Scientist: The target is acylphosphatase from Branchiostoma: MRYKYVGGLSTLLLCLLMGLTASKDQPPEEQQCVAMPNLVSVEYEIHGNVQGVFFRAYTEEQASRLGLVGWVRNTRRGTVDGVVQGRREQVKQMKQWLEFTGSPMSRIERATFRNEKDISKLDFDRFKITY

The starting minibinder is: SEERAELKADIKELQAKMEKYRQKAAKYGNVDDYSAEDEHDDSPAGVKHRKYYRKFKEYGAEYQATLAELAEVEAALQ

The two are predicted to dock like this:
């Protein structure tokens, strides 16, 4: 108990328990659980009335607020698609926002998520609107 | 019930205001996004585009807060 961390399986178990507790009081990444992969990448495409309602601007704002990186664009199909990367919990929140919330006037009919995977490093330095 | 009905009426009014300012913004600039170039466009059209985008955001934030309040009221009613 005097150690901030111990090696091996004990560190993994402690990080899981502290992660559950710390998720309410402090961010898990400050617990230095470096042995656990915690970065995720996911591709998305949003169908519905999602163009002409500032959707890309709101997406960039939401991703930045959550500390996520990646990009978003309008497609010729009338959809909005992109990539988002970051910590698993924040990516989960972003997916929920993309599927159920969006910009105030958007009407999201369907969100598709593809190529969801764990990654070892971020591929982008910030979240950008692309064209 | 009375509180719920008032919130729903507010939501309808806010939707109308958001559409009004989206349409006004569309006269002067893009409504697909809002970029740093838009924020610094001081032409007469750029000034109006920025004004109406900011009004749209203002009413949009109010709308989202009102939706959250309605959800709380409805949850309390079970």
């Amino acid at each position: 108990m005097r150690y901030k961390y111990v090696g091996g399986l004990s560190t993994l178990l402690l990080c899981l328990l502290m992660g559950l507790t710390a998720s309410k009081d402090q961010p898990p990444e400050e617990q230095q659980c470096v042995a656990m992969p915690n970065l995720v990448s996911v591709e998305y495409e949003i169908h519905g009335n999602v163009q002409g309602v500032f959707f890309r601007a709101y997406t960039e704002e939401q991703a930045s607020r959550l500390g996520l990186v990646g990009w978003v664009r309008n497609t010729r199909r009338g959809t909005v698609d992109g990539v988002v990367q970051g910590r698993r919990e924040q990516v989960k929140q972003m997916k929920q926002w993309l599927e159920f919330t969006g910009s105030p006037m958007s009407r999201i009919e369907r969100a598709t998520f593809r190529n969801e995977k764990d990654i070892s490093k971020l591929d982008f330095d910030r979240f950008k609107i692309t064209y | 019930s009375e509180e719920r009905a008032e919130l729903k009426a507010d939501i309808k009014e806010l939707q109308a205001k958001m559409e009004k300012y989206r349409q006004k913004a569309a006269k002067y600039g893009n409504v697909d996004d809002y970029s740093a170039e838009d924020e610094h466009d001081d032409s007469p059209a750029g000034v109006k585009h920025r004004k109406y985008y900011r009004k749209f955001k203002e009413y949009g934030a109010e709308y989202q807060a009102t939706l959250a309040e309605l959800a709380e009221v409805e949850a309390a009613l079970q």

Colleague: None of these binders has been made or tested, so every structure and binding effect is a prediction.

Scientist: Does R22F+K27Q make this a weaker binder?

Colleague: Stronger, in fact, by prediction, and it becomes the running best. In the binder's first helix, R22 hydrogen-bonds to the target's G52 backbone and rests against V53 and M105. F22 gives up that bond but adds the target's F54, so the ring plausibly suits this greasy patch. Position 27 makes no steady contact either way.

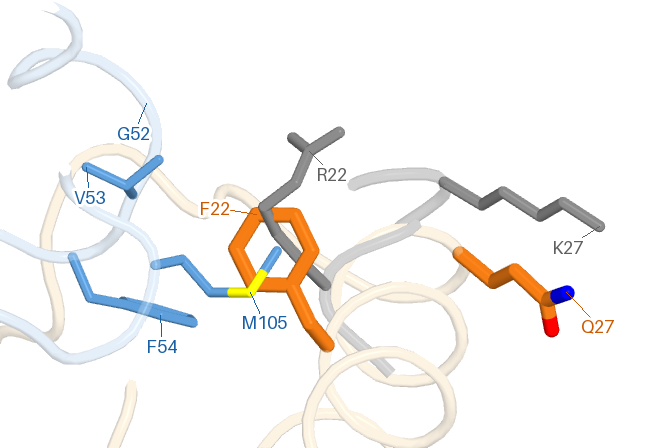
R22F+K27Q near target G52, V53, F54 and M105, with old side chains gray, new ones orange and target residues blue. The close-ups each come from a single predicted structure, whose polar contacts are dashed; the text goes by what most predictions agree on, which may be fewer bonds.

Scientist: What's your verdict on F22R: help, hindrance or neither?

Colleague: A predicted hindrance. The restored arginine keeps only the target's M105, losing V53 and F54 without recovering its hydrogen bond. With Q27 held constant, this supports phenylalanine in this setting, and F22 stays.

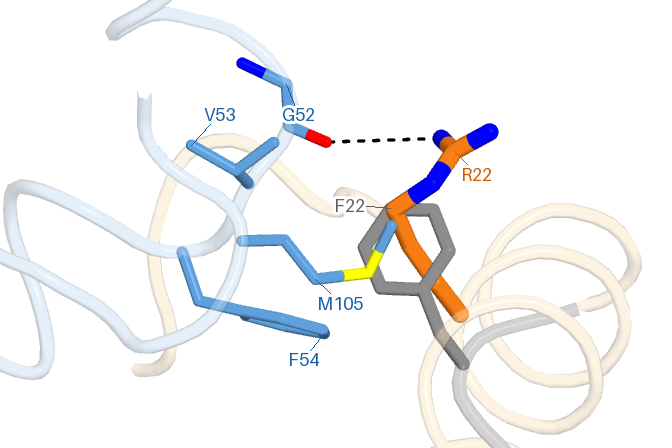
F22R beside target G52, V53, F54 and M105.

Scientist: Is Q64W tolerated without loss of affinity?

Colleague: No, predicted affinity falls sharply. Q64, in the binder's third helix, hydrogen-bonds to the target's G102 backbone and lies against P104. Tryptophan is much bulkier and may not fit in this arrangement, but the candidate has no reliable pose to inspect.

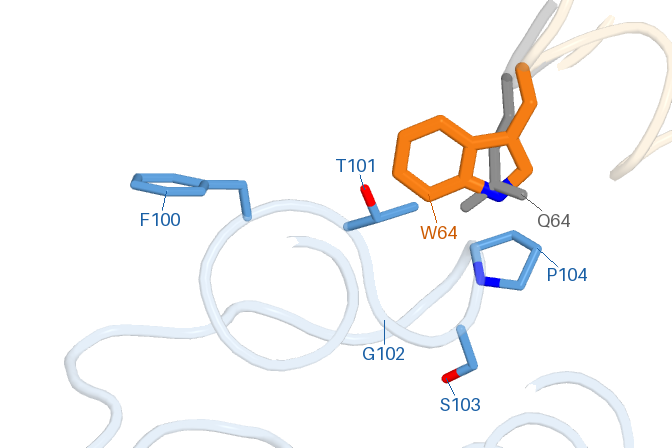
Q64W laid onto the earlier pose, near target T101, G102, S103 and P104.

Scientist: How does K17A+Q64W change binding?

Colleague: It badly erodes predicted binding, again leaving the placement uncertain. The binder's K17 has no lasting target contact, and trimming it doesn't rescue W64.

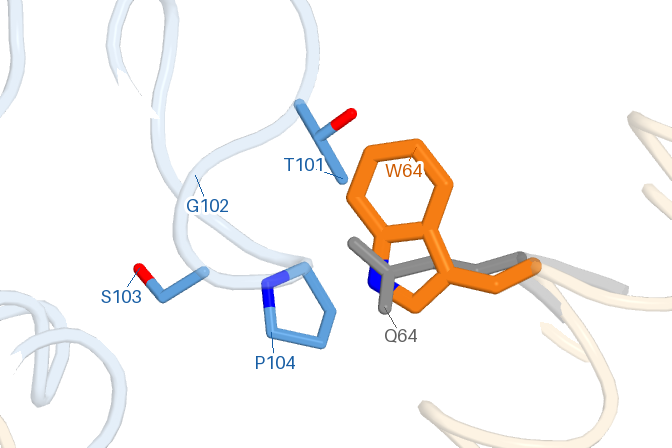
Q64W overlaid on the earlier pose, beside target T101, G102, S103 and P104.

Scientist: Would E19M+F22H+D33T+F56Y count as affinity maturation?

Colleague: No, computed affinity drops steeply, and no dependable pose emerges. The binder's E19, F22 and F56 all touch the target's M105, while its loop residue D33 forms a salt bridge with target R56 and a hydrogen bond with Y131. Threonine lacks that charge, and histidine and tyrosine bring polar groups to a greasy surface. Any of these could contribute.

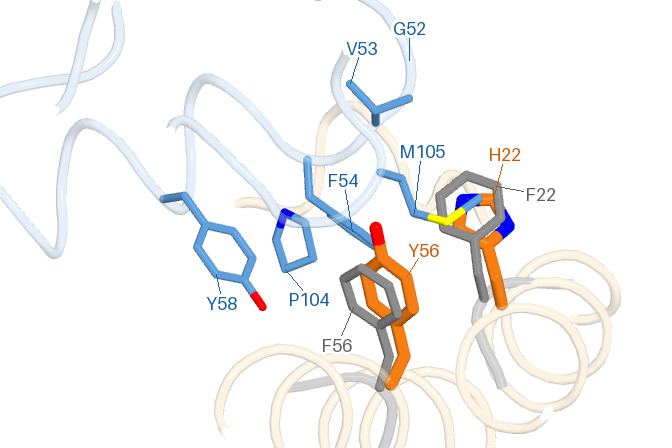
F56Y and F22H laid onto the earlier pose, near target V53, F54, Y58, P104 and M105.

Scientist: Is binding gained or reduced with D32E+Y34N+F56P+Q64E?

Colleague: Greatly reduced in the prediction, with no settled pose. In the binder's loop, D32 hydrogen-bonds to target G52 and N74, and Y34 leans on F54. Glutamate may overreach, and asparagine has no ring. Proline could also disrupt the third helix, while E64 cannot donate glutamine's hydrogen bond. The blame can't be divided.

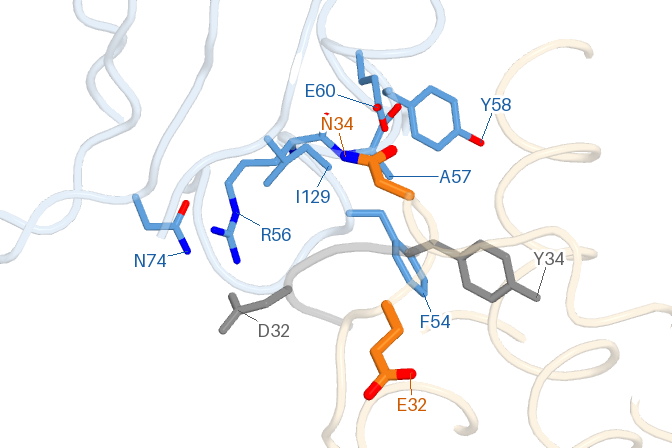
D32E and Y34N overlaid on the earlier pose, near target F54, R56, A57 and N74.

Scientist: Might Y53L+F56Q weaken the binder?

Colleague: Yes, it's predicted to be far weaker, and can't be placed with confidence. Both original rings project from the binder's third helix onto the target's F54, and F56 also reaches Y58, P104 and M105. A smaller leucine and a polar glutamine probably cover that surface poorly.

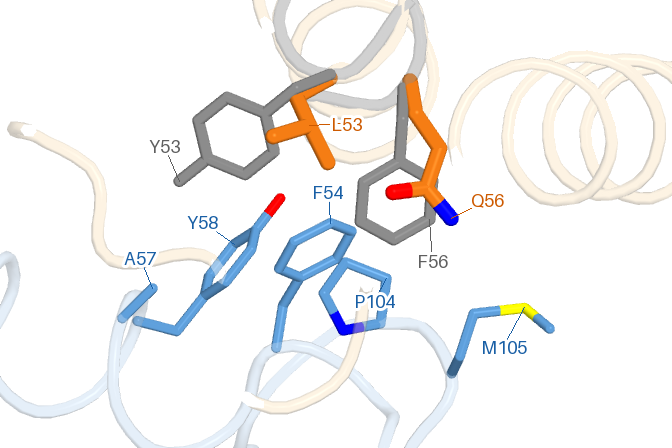
F56Q and Y53L laid onto the earlier pose, facing target F54, Y58, P104 and M105.

Scientist: Does Y53S+F56Y+Y63H+Q64H help or hinder?

Colleague: It hinders severely, as modelled, and the pose is uncertain. Serine removes the binder's Y53 ring from target F54, and Y56 adds a hydroxyl to a nonpolar contact. The histidines replace Y63, which only grazes target P104, and Q64, which bonds to G102. No swap can be singled out.

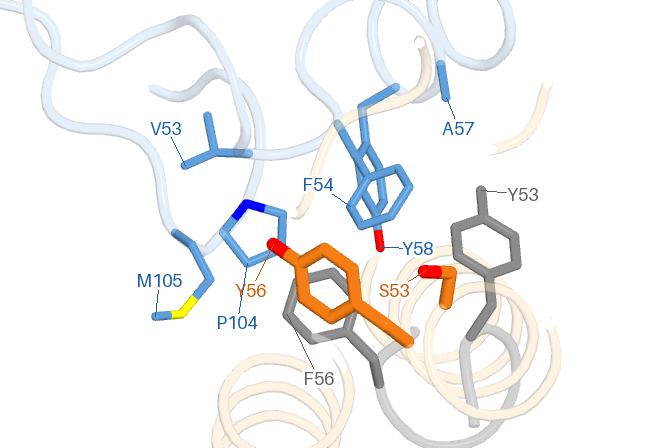
F56Y and Y53S near target F54, A57, Y58, P104 and M105.

Scientist: Can the binder take K8L+F22R+H49F+Q64W without losing affinity?

Colleague: Yes, and predicted affinity even improves, making this the running best. W64 trades the bond to target G102 for packing across Y58, T101, S103 and P104. In the same helix, F49 rests on the target's F54, which H49 only brushed. R22 bonds to target G52 again and touches V53 and M105, while L8 makes no steady contact. F22R and Q64W each hurt alone, so their effects apparently depend on the accompanying swaps. The gain belongs to the set.

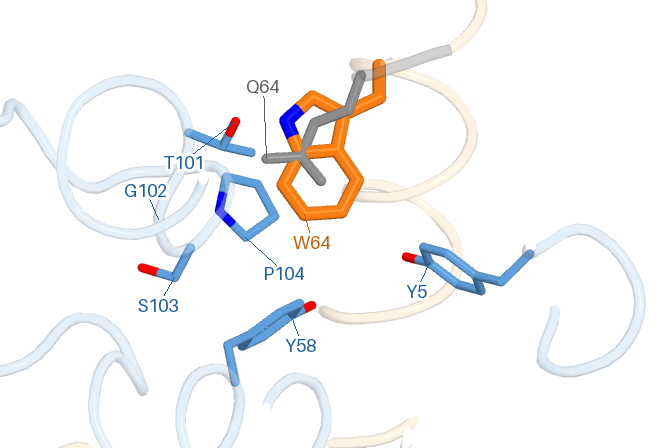
Q64W beside target Y58, T101, G102, S103 and P104.

Scientist: Briefly, what does D33A+F49L do to binding?

Colleague: It erodes predicted binding heavily. A33 still touches the target's Y131, but loses aspartate's hydrogen bond there, the salt bridge to R56 and the contact with I129. L49 lets go of target F54. The binder's V31 and D32 also lose backbone-to-backbone bonds with the target, suggesting that the loop shifts.

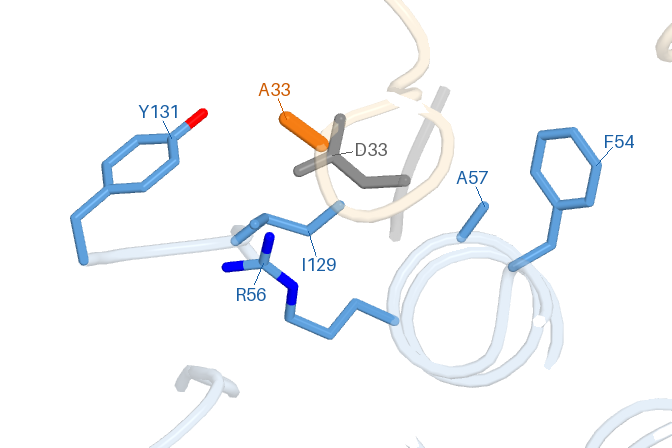
D33A near target F54, R56, I129 and Y131.

Scientist: Is R22Q+D33A an affinity-maturing change?

Colleague: No, modelled affinity declines. Q22 keeps the bond to target G52 but exchanges V53 and M105 for F54. A33 bonds to target Y131 through its backbone, yet the R56 salt bridge is gone, as are the backbone bonds of binder V31. A new salt bridge from binder E37 to target R126 doesn't make up the difference. Both D33A candidates suffer, which suggests the charge matters, though neither isolates it.

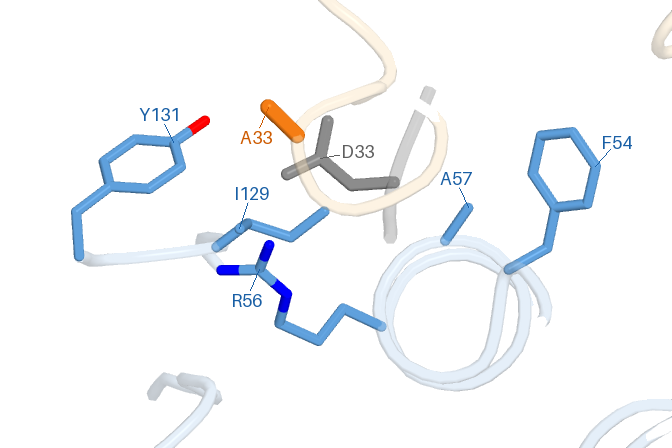
D33A beside target R56, A57, I129 and Y131.

Scientist: Is binding gained or lost with K12A?

Colleague: Neither; the prediction is about the same. Neither side chain at this first-helix position engages the target, and the running best keeps K12.

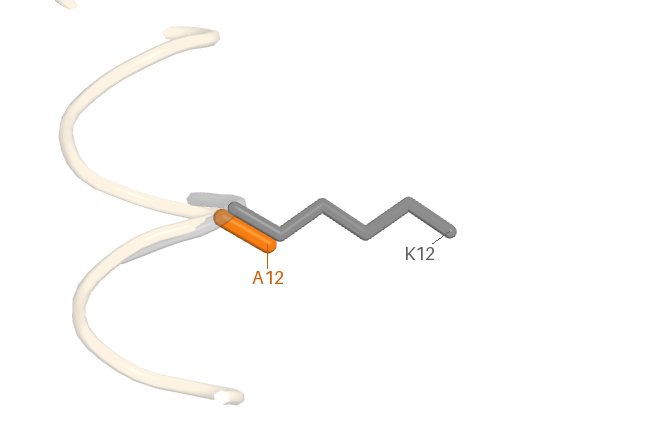
K12A, with no target residue close enough to draw.

Scientist: Would D38S make the binder weaker?

Colleague: No, it's predicted to be stronger, and it becomes the running best. Position 38, in the binder's second helix, has no steady target contact before or after, but the nearby loop adjusts. Y34 settles on target F54 and A57, and D32 gains a backbone hydrogen bond to R56. Meanwhile, binder V31 loses its backbone bonds and R22 leaves target V53. The benefit looks indirect, and the contacts don't establish its cause.

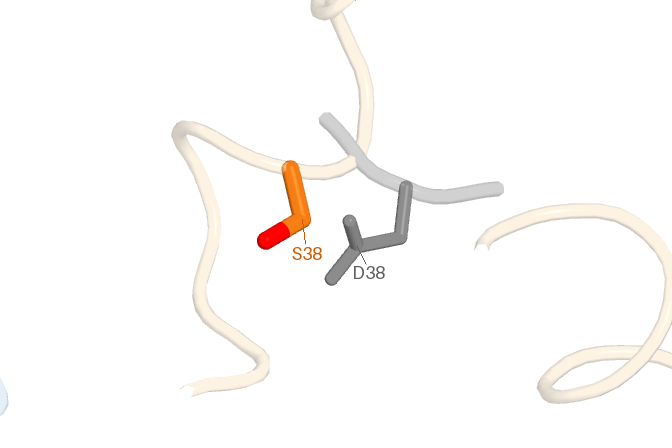
D38S, with no target residue near enough to show.

Scientist: And your verdict on Y34Q+A36Q+F56Y+G60A?

Colleague: A large hindrance, by prediction. Q34 loses the tyrosine's packing on target F54 and only skims A57 and I129. Q36 loses the backbone hydrogen bond that A36 makes to target E60. Y56 keeps the target's F54 and Y58 but drops P104 and M105, although A60 now sits against P104. Thinner hydrophobic packing is a plausible cause, but no swap is isolated.

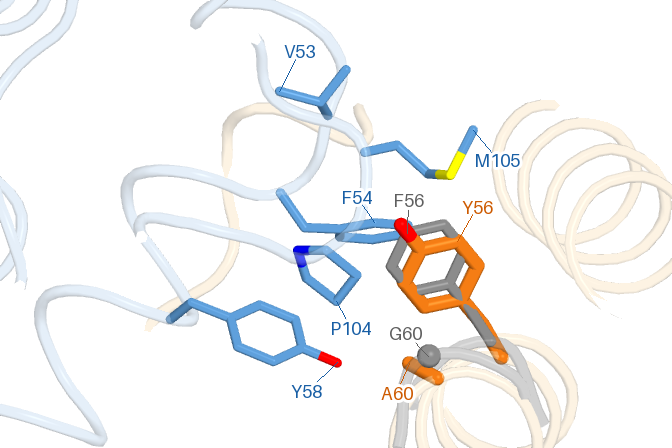
F56Y and G60A near target F54, Y58, P104 and M105.

Scientist: Is K12A+K17A tolerated?

Colleague: Yes, with predicted affinity essentially unchanged. These first-helix positions make no steady target contact as lysine or alanine, so the running best stands.

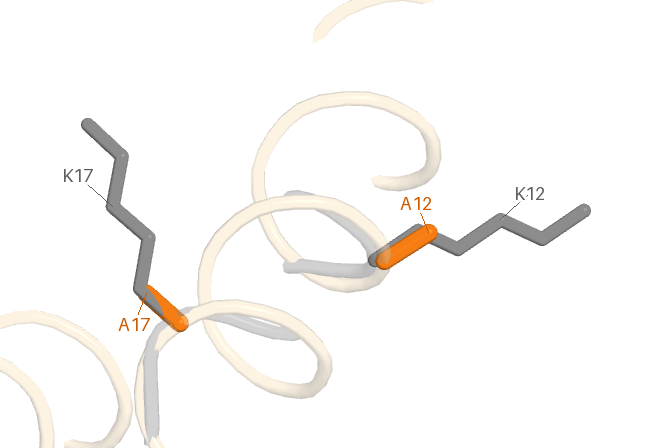
K12A+K17A, with no target residue within drawing range.

Scientist: How does V31I affect binding?

Colleague: It leaves computed binding about as it is. Both side chains in the binder's loop lie against target G52, V53 and F54. The extra methyl group reaches no new partner, and V31 stays.

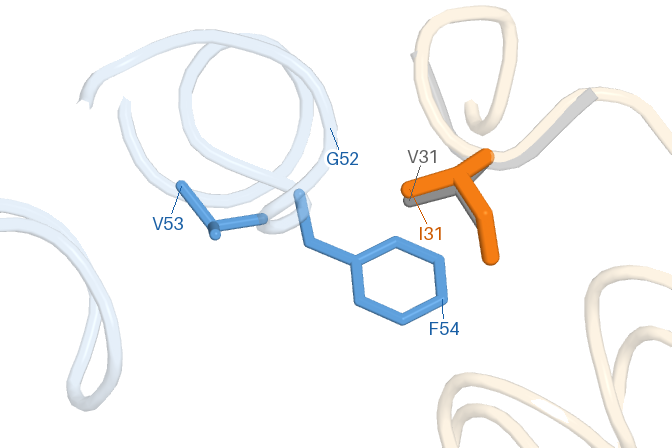
V31I against target G52, V53 and F54.

Scientist: Which design comes out best overall?

Colleague: The D38S candidate, which carries K8L+K27Q+D38S+H49F+Q64W relative to the start, with position 22 back to arginine. Its predicted binding is far better than the starting design's, and its modelled interface is confident.

Its sequence is: SEERAELLADIKELQAKMEKYRQKAAQYGNVDDYSAESEHDDSPAGVKFRKYYRKFKEYGAEYWATLAELAEVEAALQ

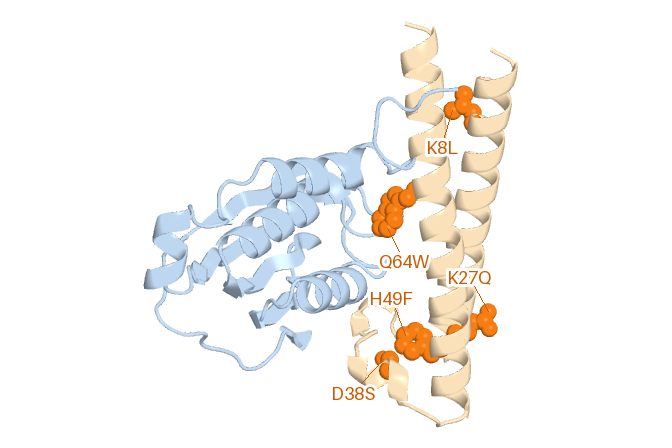
The final complex, with the target pale blue, the binder pale orange and side chains that differ from the start as orange spheres.

Scientist: So what does this target want from a binder?

Colleague: The predictions favor broad nonpolar cover over the target's F54, Y58, P104 and M105. The binder supplies it with rings at Y34, Y53, F56 and Y63, supported by M18 and a branched side chain, valine or isoleucine, at 31. Tryptophan at 64 extends that cover, but is favored only alongside K8L+F22R+H49F, even though R22 and F49 aren't steady contacts in the final model.

They also favor short acidic side chains in the binder's loop: D32 bonding to target G52 and N74, and D33 pairing with target R56. On the binder's third helix, K57 pairs with target E61. Serine is preferred to aspartate at binder position 38, while 12 and 17 accept alanine.

The predictions argue against removing the charge at binder D33, shrinking its interface rings, or putting a polar group or proline at F56. Those warnings come from combined swaps, so they are less certain for any one position.